The binder covered a patch of a rhodanese-like domain-containing protein from Paracoccaceae, where short stretches of helix met loops. Acidic side chains, several arginines and a nonpolar group of methionines and leucine lay side by side on this surface. All structures and outcomes described here were computed, and none was measured in an assay.

The target sequence was: MDRRRLMISGGLVAGAALWLGWLPSPGGAAENLTNRHLTAAELQGDPGILIVDIRSPGEWHDTGVIQGALLVTYSDAESFLRQVAPQLAPGQKLALICRSGNRTSRAARQIAPLTSHDVINVSGGMLHVMEQGHSTVPPTVSQKTGAP

The starting design, a 74-residue minibinder, was: QRTRRQVRRMFRQAAVRRLQAGLATEEYAEDFEQHLEQQAQNGENADLPPQDLQDDEQLLQMLRQERQRLRQQQ

Predicted structure:
Amino acid sequence: MDRRRLMISGGLVAGAALWLGWLPSPGGAAENLTNRHLTAAELQGDPGILIVDIRSPGEWHDTGVIQGALLVTYSDAESFLRQVAPQLAPGQKLALICRSGNRTSRAARQIAPLTSHDVINVSGGMLHVMEQGHSTVPPTVSQKTGAP
Amino acid sequence: QRTRRQVRRMFRQAAVRRLQAGLATEEYAEDFEQHLEQQAQNGENADLPPQDLQDDEQLLQMLRQERQRLRQQQ
């Protein structure tokens, strides 16, 4: 609210730096959120990335899933992170995938402010992944929760 | 090209099965409808055979009808 108070420090040149080059960005977009495709290497297994498929169970069965992905149907960010956080290694990135990227675009905006992990919204979703020729596997029980 | 059309047809067929079985939620139908509209707006339909375009239009109408039906149940 008080960016105007920073103007009144005295020198002519110093005031210009505060106004022209260095206004802090308002908190409207999470700095830990990136929208991008995953590479083929990342899809085949990258220990720095936890892939989470947020679709419904029927959708997982219709198409298969990325091997090694955690399967957690998204309802809200707090319940999602409660299920997923035990599976995240320190420094690991959280990649969210749905059918086309629309649902994960919304989910990632809700999730990213609540975690220190980098969040990737996988643009294009499973449609793009499968269009690139990546094979899917049937969903398994160990992928669906991550809880022992 | 060929893999892309095969994948689009697979997702369309899955959606039709869900709609016919009454298993689509409003969120599922809205999400798929938004995606089909985005494909058209982004020019992603330019290289499709006419039958695939027709099938996508039919699916779009099915999705819209199901969303309307689900809202009326409230």

The binder's first helix lay against the target's D62, T63 and the stretch from M126 to E131, while its second helix met E59 and the stretch from R99 to R103. Each candidate carried two substitutions and was compared with the incumbent, the best design so far. Below, residues numbered up to 38 belong to the binder, and those from 55 upward to the target.

The first candidate changed R to E at position 8 and F to I at position 11, both in the first helix. R8 had no lasting contact, whereas F11 rested against the target's T63, R99, M126, L127 and M130. Predicted binding was greatly reduced, and the binder could not be placed reliably. Branched isoleucine may have fitted the ring's site poorly, although the charge reversal could also have contributed.

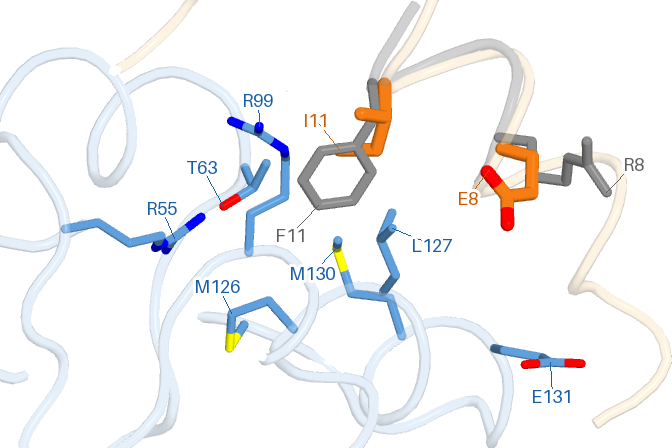
Substitutions at binder positions 8 (R to E) and 11 (F to I) near target R99, M126, L127 and M130, with old side chains gray, new ones orange and target residues blue. Dashes in these pictures mark polar contacts in a single prediction; only those that persist from model to model count as bonds in the text.

Next came V to T at position 7 and E to D at position 27. V7 sat against the target's L127, M130 and E131, and E27, in the second helix, grazed R103. The pair was predicted to weaken binding. T7 kept valine's neighbors, while D27 made no consistent contact. A hydroxyl in place of a methyl group may have suited those largely nonpolar neighbors less well.

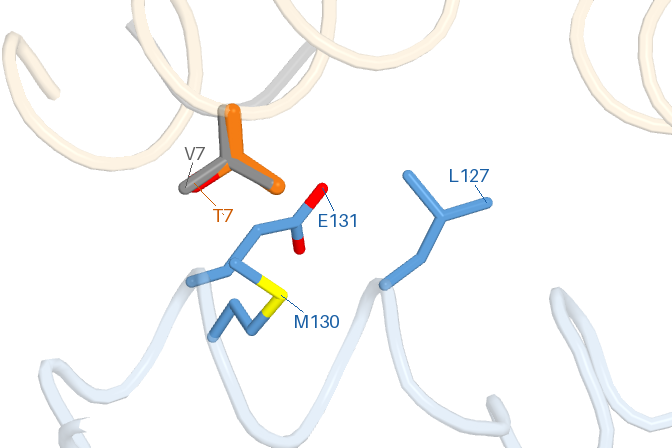
V to T at binder position 7, beside target L127, M130 and E131.

Another candidate combined R to Y at position 4 with D to H at position 31. R4 touched the target's E131. D31 formed salt bridges with R99 and R103, and its backbone hydrogen-bonded to R99. These substitutions were predicted to be strongly deleterious, and no dependable binding mode emerged. Removing a negative charge from between arginines was a plausible cause.

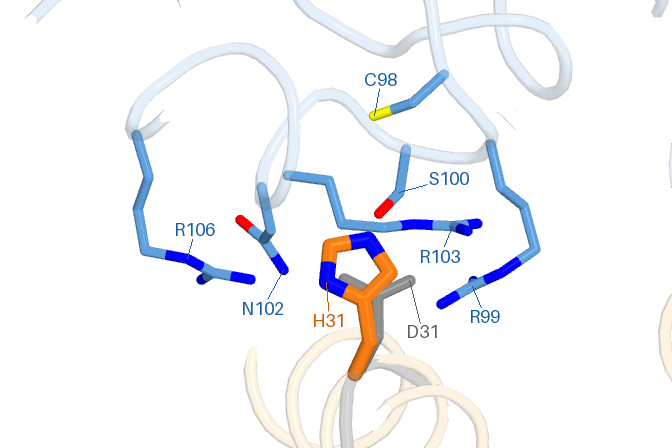
D to H at binder position 31, overlaid on the incumbent's pose near target R99, N102 and R103.

F to L at position 11 was then paired with Y to F at position 28. F11 occupied the site around the target's M126, L127 and M130, and Y28 leaned on E59. Predicted binding fell sharply, leaving the binder's position uncertain. A smaller side chain at 11 and a missing hydroxyl at 28 could each have loosened the fit.

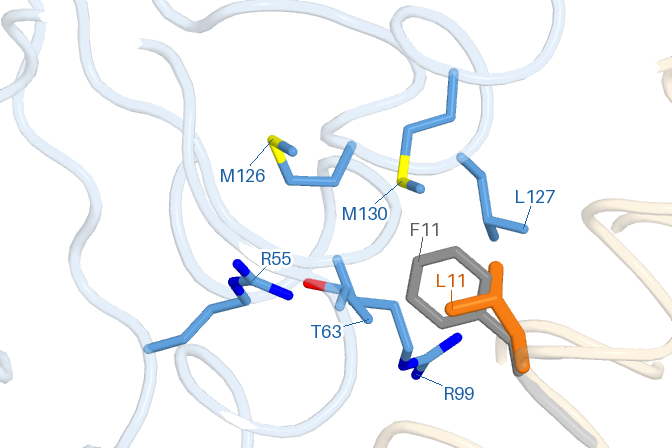
F to L at binder position 11, overlaid on the incumbent's pose among target T63, R99, M126, L127 and M130.

The following candidate carried R to Y at position 18 and Q to R at position 38. R18 formed a salt bridge with the target's D62 and a hydrogen bond to the backbone of G58, while Q38 hydrogen-bonded to N102. This was predicted to weaken binding greatly, with no trustworthy placement. Tyrosine could not replace the charge pairing, and an added arginine may have been unwelcome near the target's own.

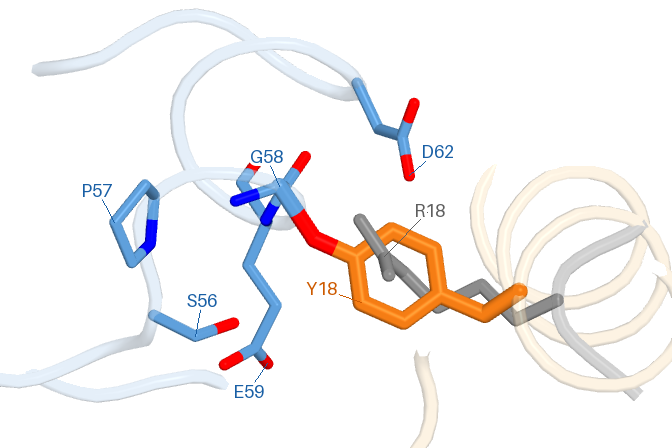
R to Y at binder position 18, near target G58, E59 and D62.

M to L at position 10 was tried together with F to L at position 11. M10 lay against the target's T63 and M130, which its neighbor F11 also touched. Predicted binding was much reduced, and the complex had no well-defined arrangement. Reshaping adjacent side chains at once may have disturbed their shared packing.

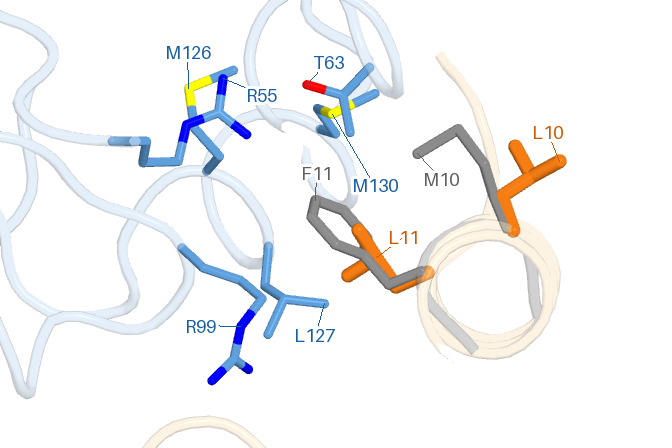
Leucines replacing binder M10 and F11, overlaid on the incumbent's pose near target T63, L127 and M130.

R to E at position 18 came with Q to E at position 34. R18 was the partner of the target's D62, and Q34 only brushed N102. The combination was predicted to be highly deleterious. E18 still touched G58 but brought a negative charge close to D62, which paired with the binder's R17 instead. E34 skimmed N102 and R106, and Q38 lost its hydrogen bond to N102. Repulsion from D62 was the likeliest explanation.

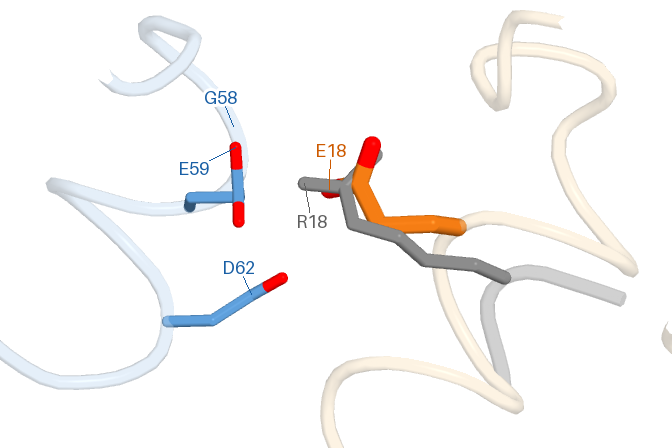
R to E at binder position 18, beside target G58, E59 and D62.

The next substitutions were R to N at position 8 and Y to F at position 28. R8 had no regular partner, and Y28 rested on the target's E59. Predicted binding was reduced. N8 grazed L127 and F28 stayed on E59, while V7 lost contact with E131. The tyrosine hydroxyl may have suited its acidic neighbor, but the contacts did not settle the cause.

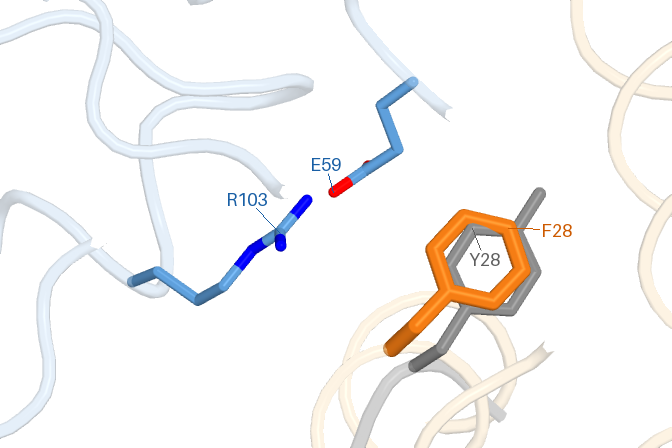
Y to F at binder position 28, with target E59 and R103.

V to Y at position 7 was combined with F to Q at position 11. The original residues shared the target's L127 and M130. The result was a large drop in predicted binding, without a credible docked structure. Tyrosine may have crowded the valine's space, and polar glutamine was probably a poor match for the nonpolar site.

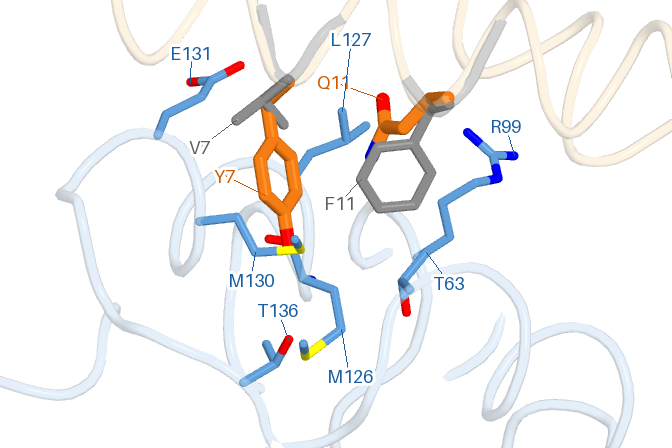
Binder positions 7 (V to Y) and 11 (F to Q), overlaid on the incumbent's pose near target M126, L127, M130 and E131.

A further candidate changed A to L at position 14, in the first helix, and H to N at position 35, in the second. A14 touched the target's D62, and H35 lay on S100 and L127. Predicted binding was greatly improved, and this candidate became the incumbent. L14 remained against D62, while N35 touched R99 and S100 and hydrogen-bonded to R99. D31 exchanged its backbone hydrogen bond to R99 for a bond to S100. Leucine may have filled more space and asparagine suited the polar loop, but their contributions were not separated.

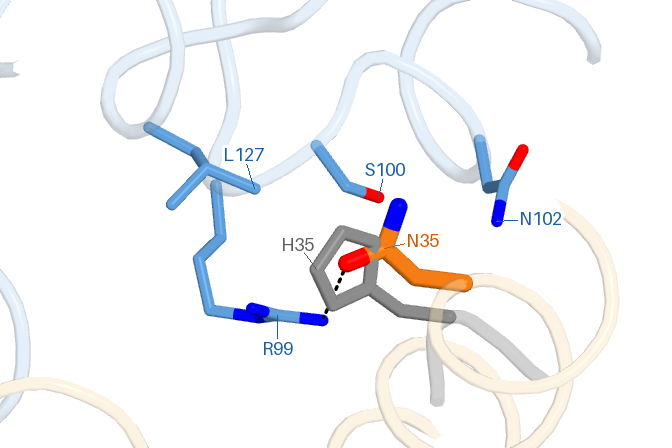
H to N at binder position 35, near target R99, S100, N102 and L127.

With L14 and N35 carried forward, D to E at position 31 was tried alongside Q to L at position 34. D31 paired with the target's R99 and R103 and bonded to S100, and Q34 lightly touched N102. The changes were predicted to weaken binding. E31 kept the R103 salt bridge and hydrogen-bonded to S100 and the backbone of S100 and G101, but no longer formed a salt bridge with R99. L34 rested on N102, and N35 lost its packing against R99. Despite its new bonds, the longer acid may have fitted less comfortably, or leucine may have mismatched its polar neighbor.

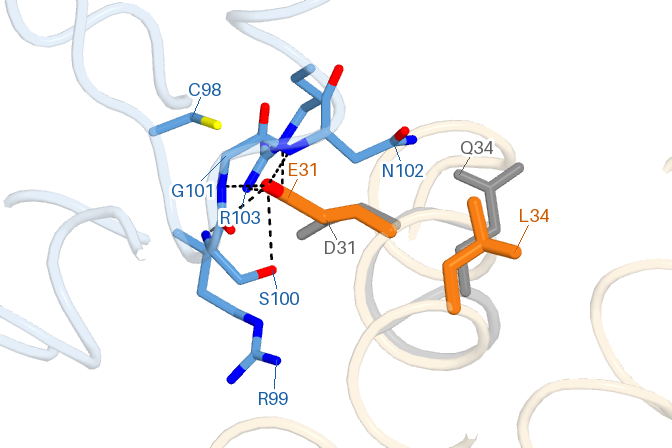
Binder positions 31 (D to E) and 34 (Q to L), beside target R99, S100, G101, N102 and R103.

M to Q at position 10 was next paired with F to V at position 32. M10 now lay against the target's M130, and F32 against R99. The pair was predicted to be beneficial, and the candidate replaced the incumbent. Q10 only grazed D62 and M130, while V32 stayed on R99. The backbone of F11 gained a hydrogen bond to R99, and Y28 came against that arginine. D31 gave up its R99 salt bridge and S100 bond but gained a backbone bond to N102, and T3 left E131. The smaller valine may have let R99 settle between the binder's helices, though Q10 could also have helped.

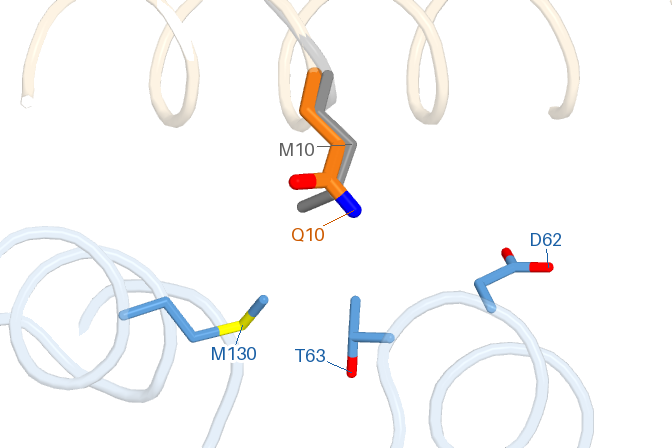
M to Q at binder position 10, near target D62, T63 and M130.

The incumbent, now also carrying Q10 and V32, received L to A at position 14 and V to Y at position 32. These residues touched the target's D62 and R99, respectively. Predicted binding was markedly reduced. The replacements kept those neighbors and R8 gained a salt bridge with E131, but R99 lost its bond to the F11 backbone and its contact with Y28. Renewed bulk at 32 may have displaced R99, while alanine offered less packing surface.

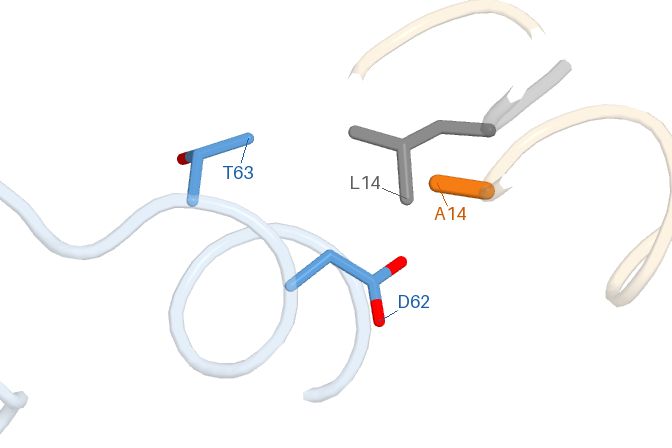
L to A at binder position 14, beside target D62 and T63.

Y to W at position 28 was then combined with V to Y at position 32. Both original residues touched the target's R99, and Y28 also met E59. This candidate was predicted to be deleterious. Y32 lay on R99, but W28 retained only E59. The F11 backbone bond to R99 disappeared, as did the bonds from D31 to N102. Crowding around R99 was again a reasonable inference.

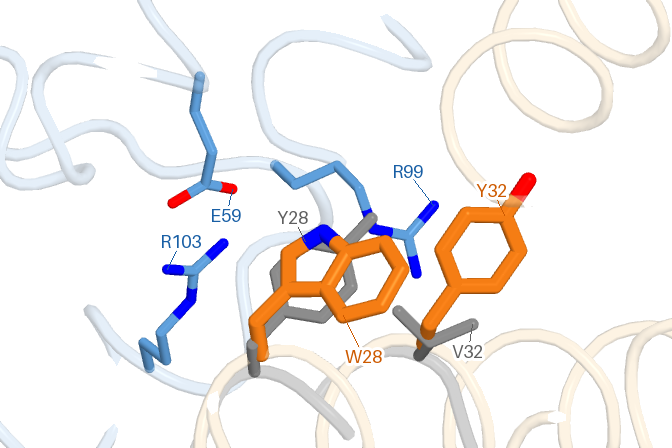
Binder positions 28 (Y to W) and 32 (V to Y), with target E59, R99 and R103.

Another candidate carried A to L at position 29 and N to E at position 35. A29 made no persistent contact, and N35 sat against the target's S100. Predicted binding declined. L29 stayed off the interface, while E35 touched S100 and L127 and formed a salt bridge with R99. The backbone bonds from F11 to R99 and from D31 to N102 were lost, suggesting that the new charge pair drew R99 out of a more favorable arrangement.

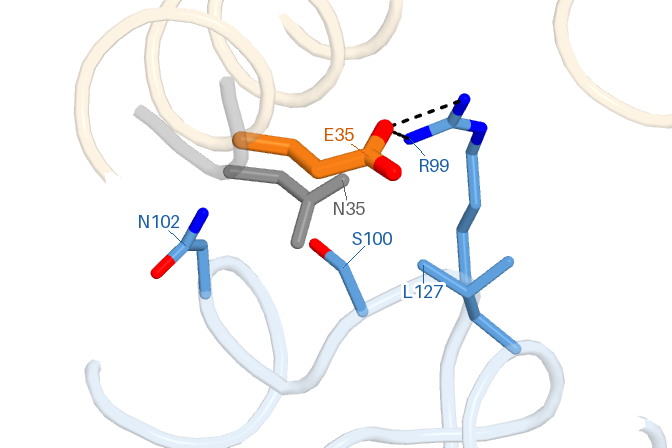
N to E at binder position 35, near target R99, S100, N102 and L127.

R to V at position 8 came with A to E at position 15, both in the first helix. R8 skimmed the target's L127 and E131, and A15 was just within reach of R99. These substitutions were predicted to weaken binding substantially. V8 brushed E131, and E15 formed a salt bridge with R99, which lost its F11 backbone bond and its contact with Y28. An added acid may again have diverted R99, although losing R8 could also have mattered.

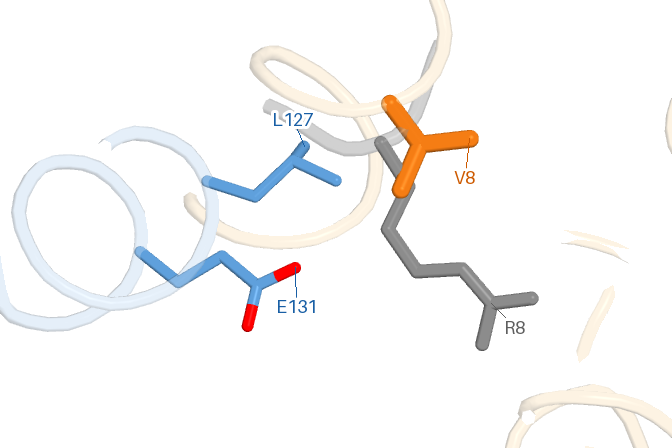
R to V at binder position 8, beside target L127 and E131.

The next pair was E to L at position 27 and D to E at position 31. E27 grazed the target's R103 and R106, while D31 hydrogen-bonded to N102 and formed a salt bridge with R103. Predicted binding was severely reduced, and no reliable complex was obtained. Removing one acid near these arginines and lengthening another may have spoiled the polar fit.

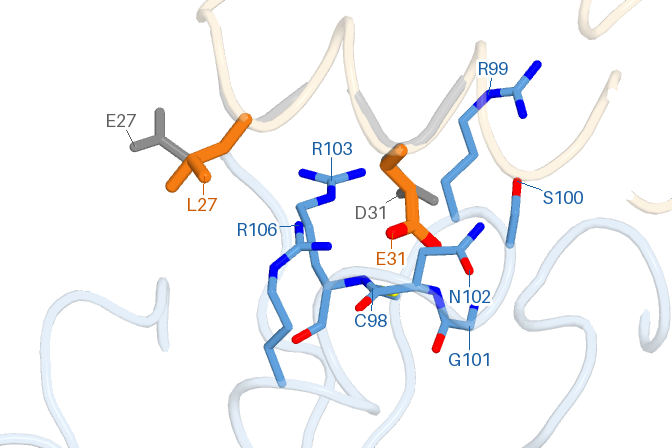
Binder positions 27 (E to L) and 31 (D to E), overlaid on the incumbent's pose near target N102, R103 and R106.

R to F at position 12 was tried with Q to R at position 34. R12 had marginal contact with the target's R99, whereas Q34 now lay on N102 and hydrogen-bonded to R106. The changes were predicted to be strongly deleterious, and the binder's placement became unclear. Arginine at 34 would have faced the like charge of R106, a possible source of repulsion.

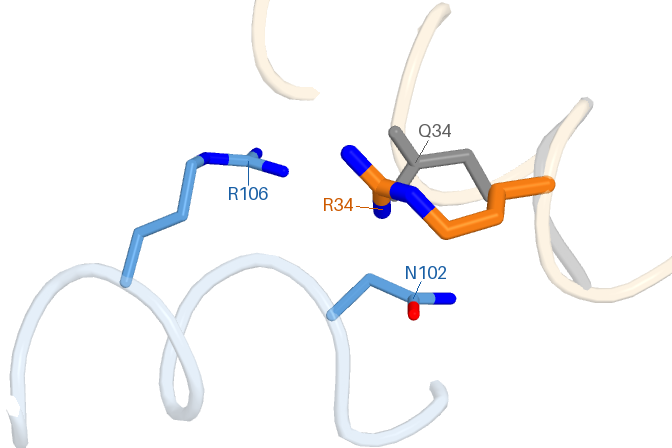
Q to R at binder position 34, overlaid on the incumbent's pose beside target N102 and R106.

F to L at position 11 was also paired with E to D at position 27. F11 touched the target's T63, R99, M126, L127 and M130 and bonded to R99 through its backbone, while E27 lightly touched R103 and R106. Predicted binding was essentially unchanged, and the incumbent stayed. L11 kept the backbone bond and contacts with R99, L127 and M130, but not T63 or M126. D27 settled against R103, and D31 gained a bond to the N102 backbone. The ring was therefore not indispensable here, perhaps because the revised interface or D27 compensated.

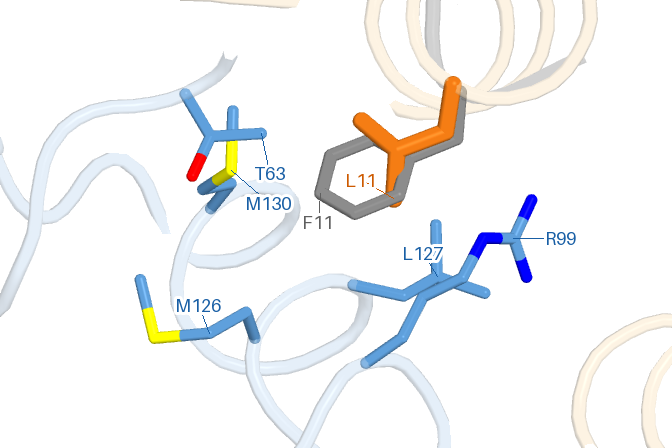
F to L at binder position 11, among target T63, R99, M126, L127 and M130.

The best design overall carried M to Q at position 10, A to L at position 14, F to V at position 32 and H to N at position 35. Its predicted binding was greatly improved over the start, and its interface was modelled with confidence.

Its sequence was: QRTRRQVRRQFRQLAVRRLQAGLATEEYAEDVEQNLEQQAQNGENADLPPQDLQDDEQLLQMLRQERQRLRQQQ

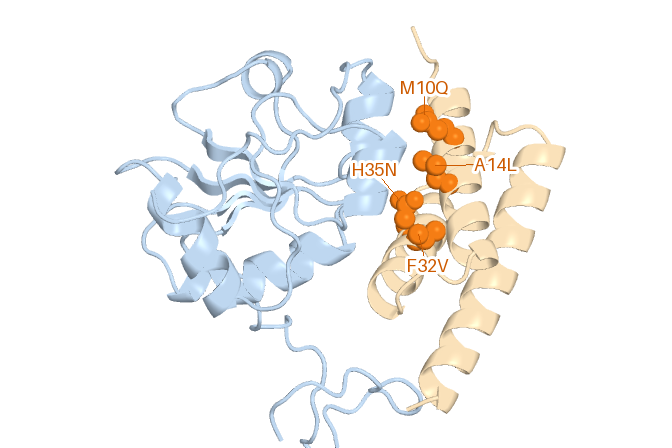
The whole final complex, with the target pale blue, the binder pale orange and side chains that differ from the start as orange spheres.

On the binder's first helix, the predictions favored nonpolar side chains against the target's methionines and leucine: valine at 7 and phenylalanine at 11, with leucine at 11 tolerated only in the revised design alongside D27. They favored leucine at 14 and a positive charge at 18, both facing the target's D62, and retained R4 beside E131. On the second helix, they favored tyrosine at 28 against E59 and R99, a small valine at 32, a short acid at 31 for N102 and R103, and neutral amides at 34, 35 and 38 along the polar stretch from S100 to R106.

The predictions disfavored like charges facing D62 or R106, bulky rings at 32, and added acids at 15 or 35, whose salt bridges with the target's R99 came with the loss of its bond to the binder's backbone. Because substitutions were always paired, these preferences remained inferences, but together they favored leaving R99 room to lie against both helices over simply adding contacts.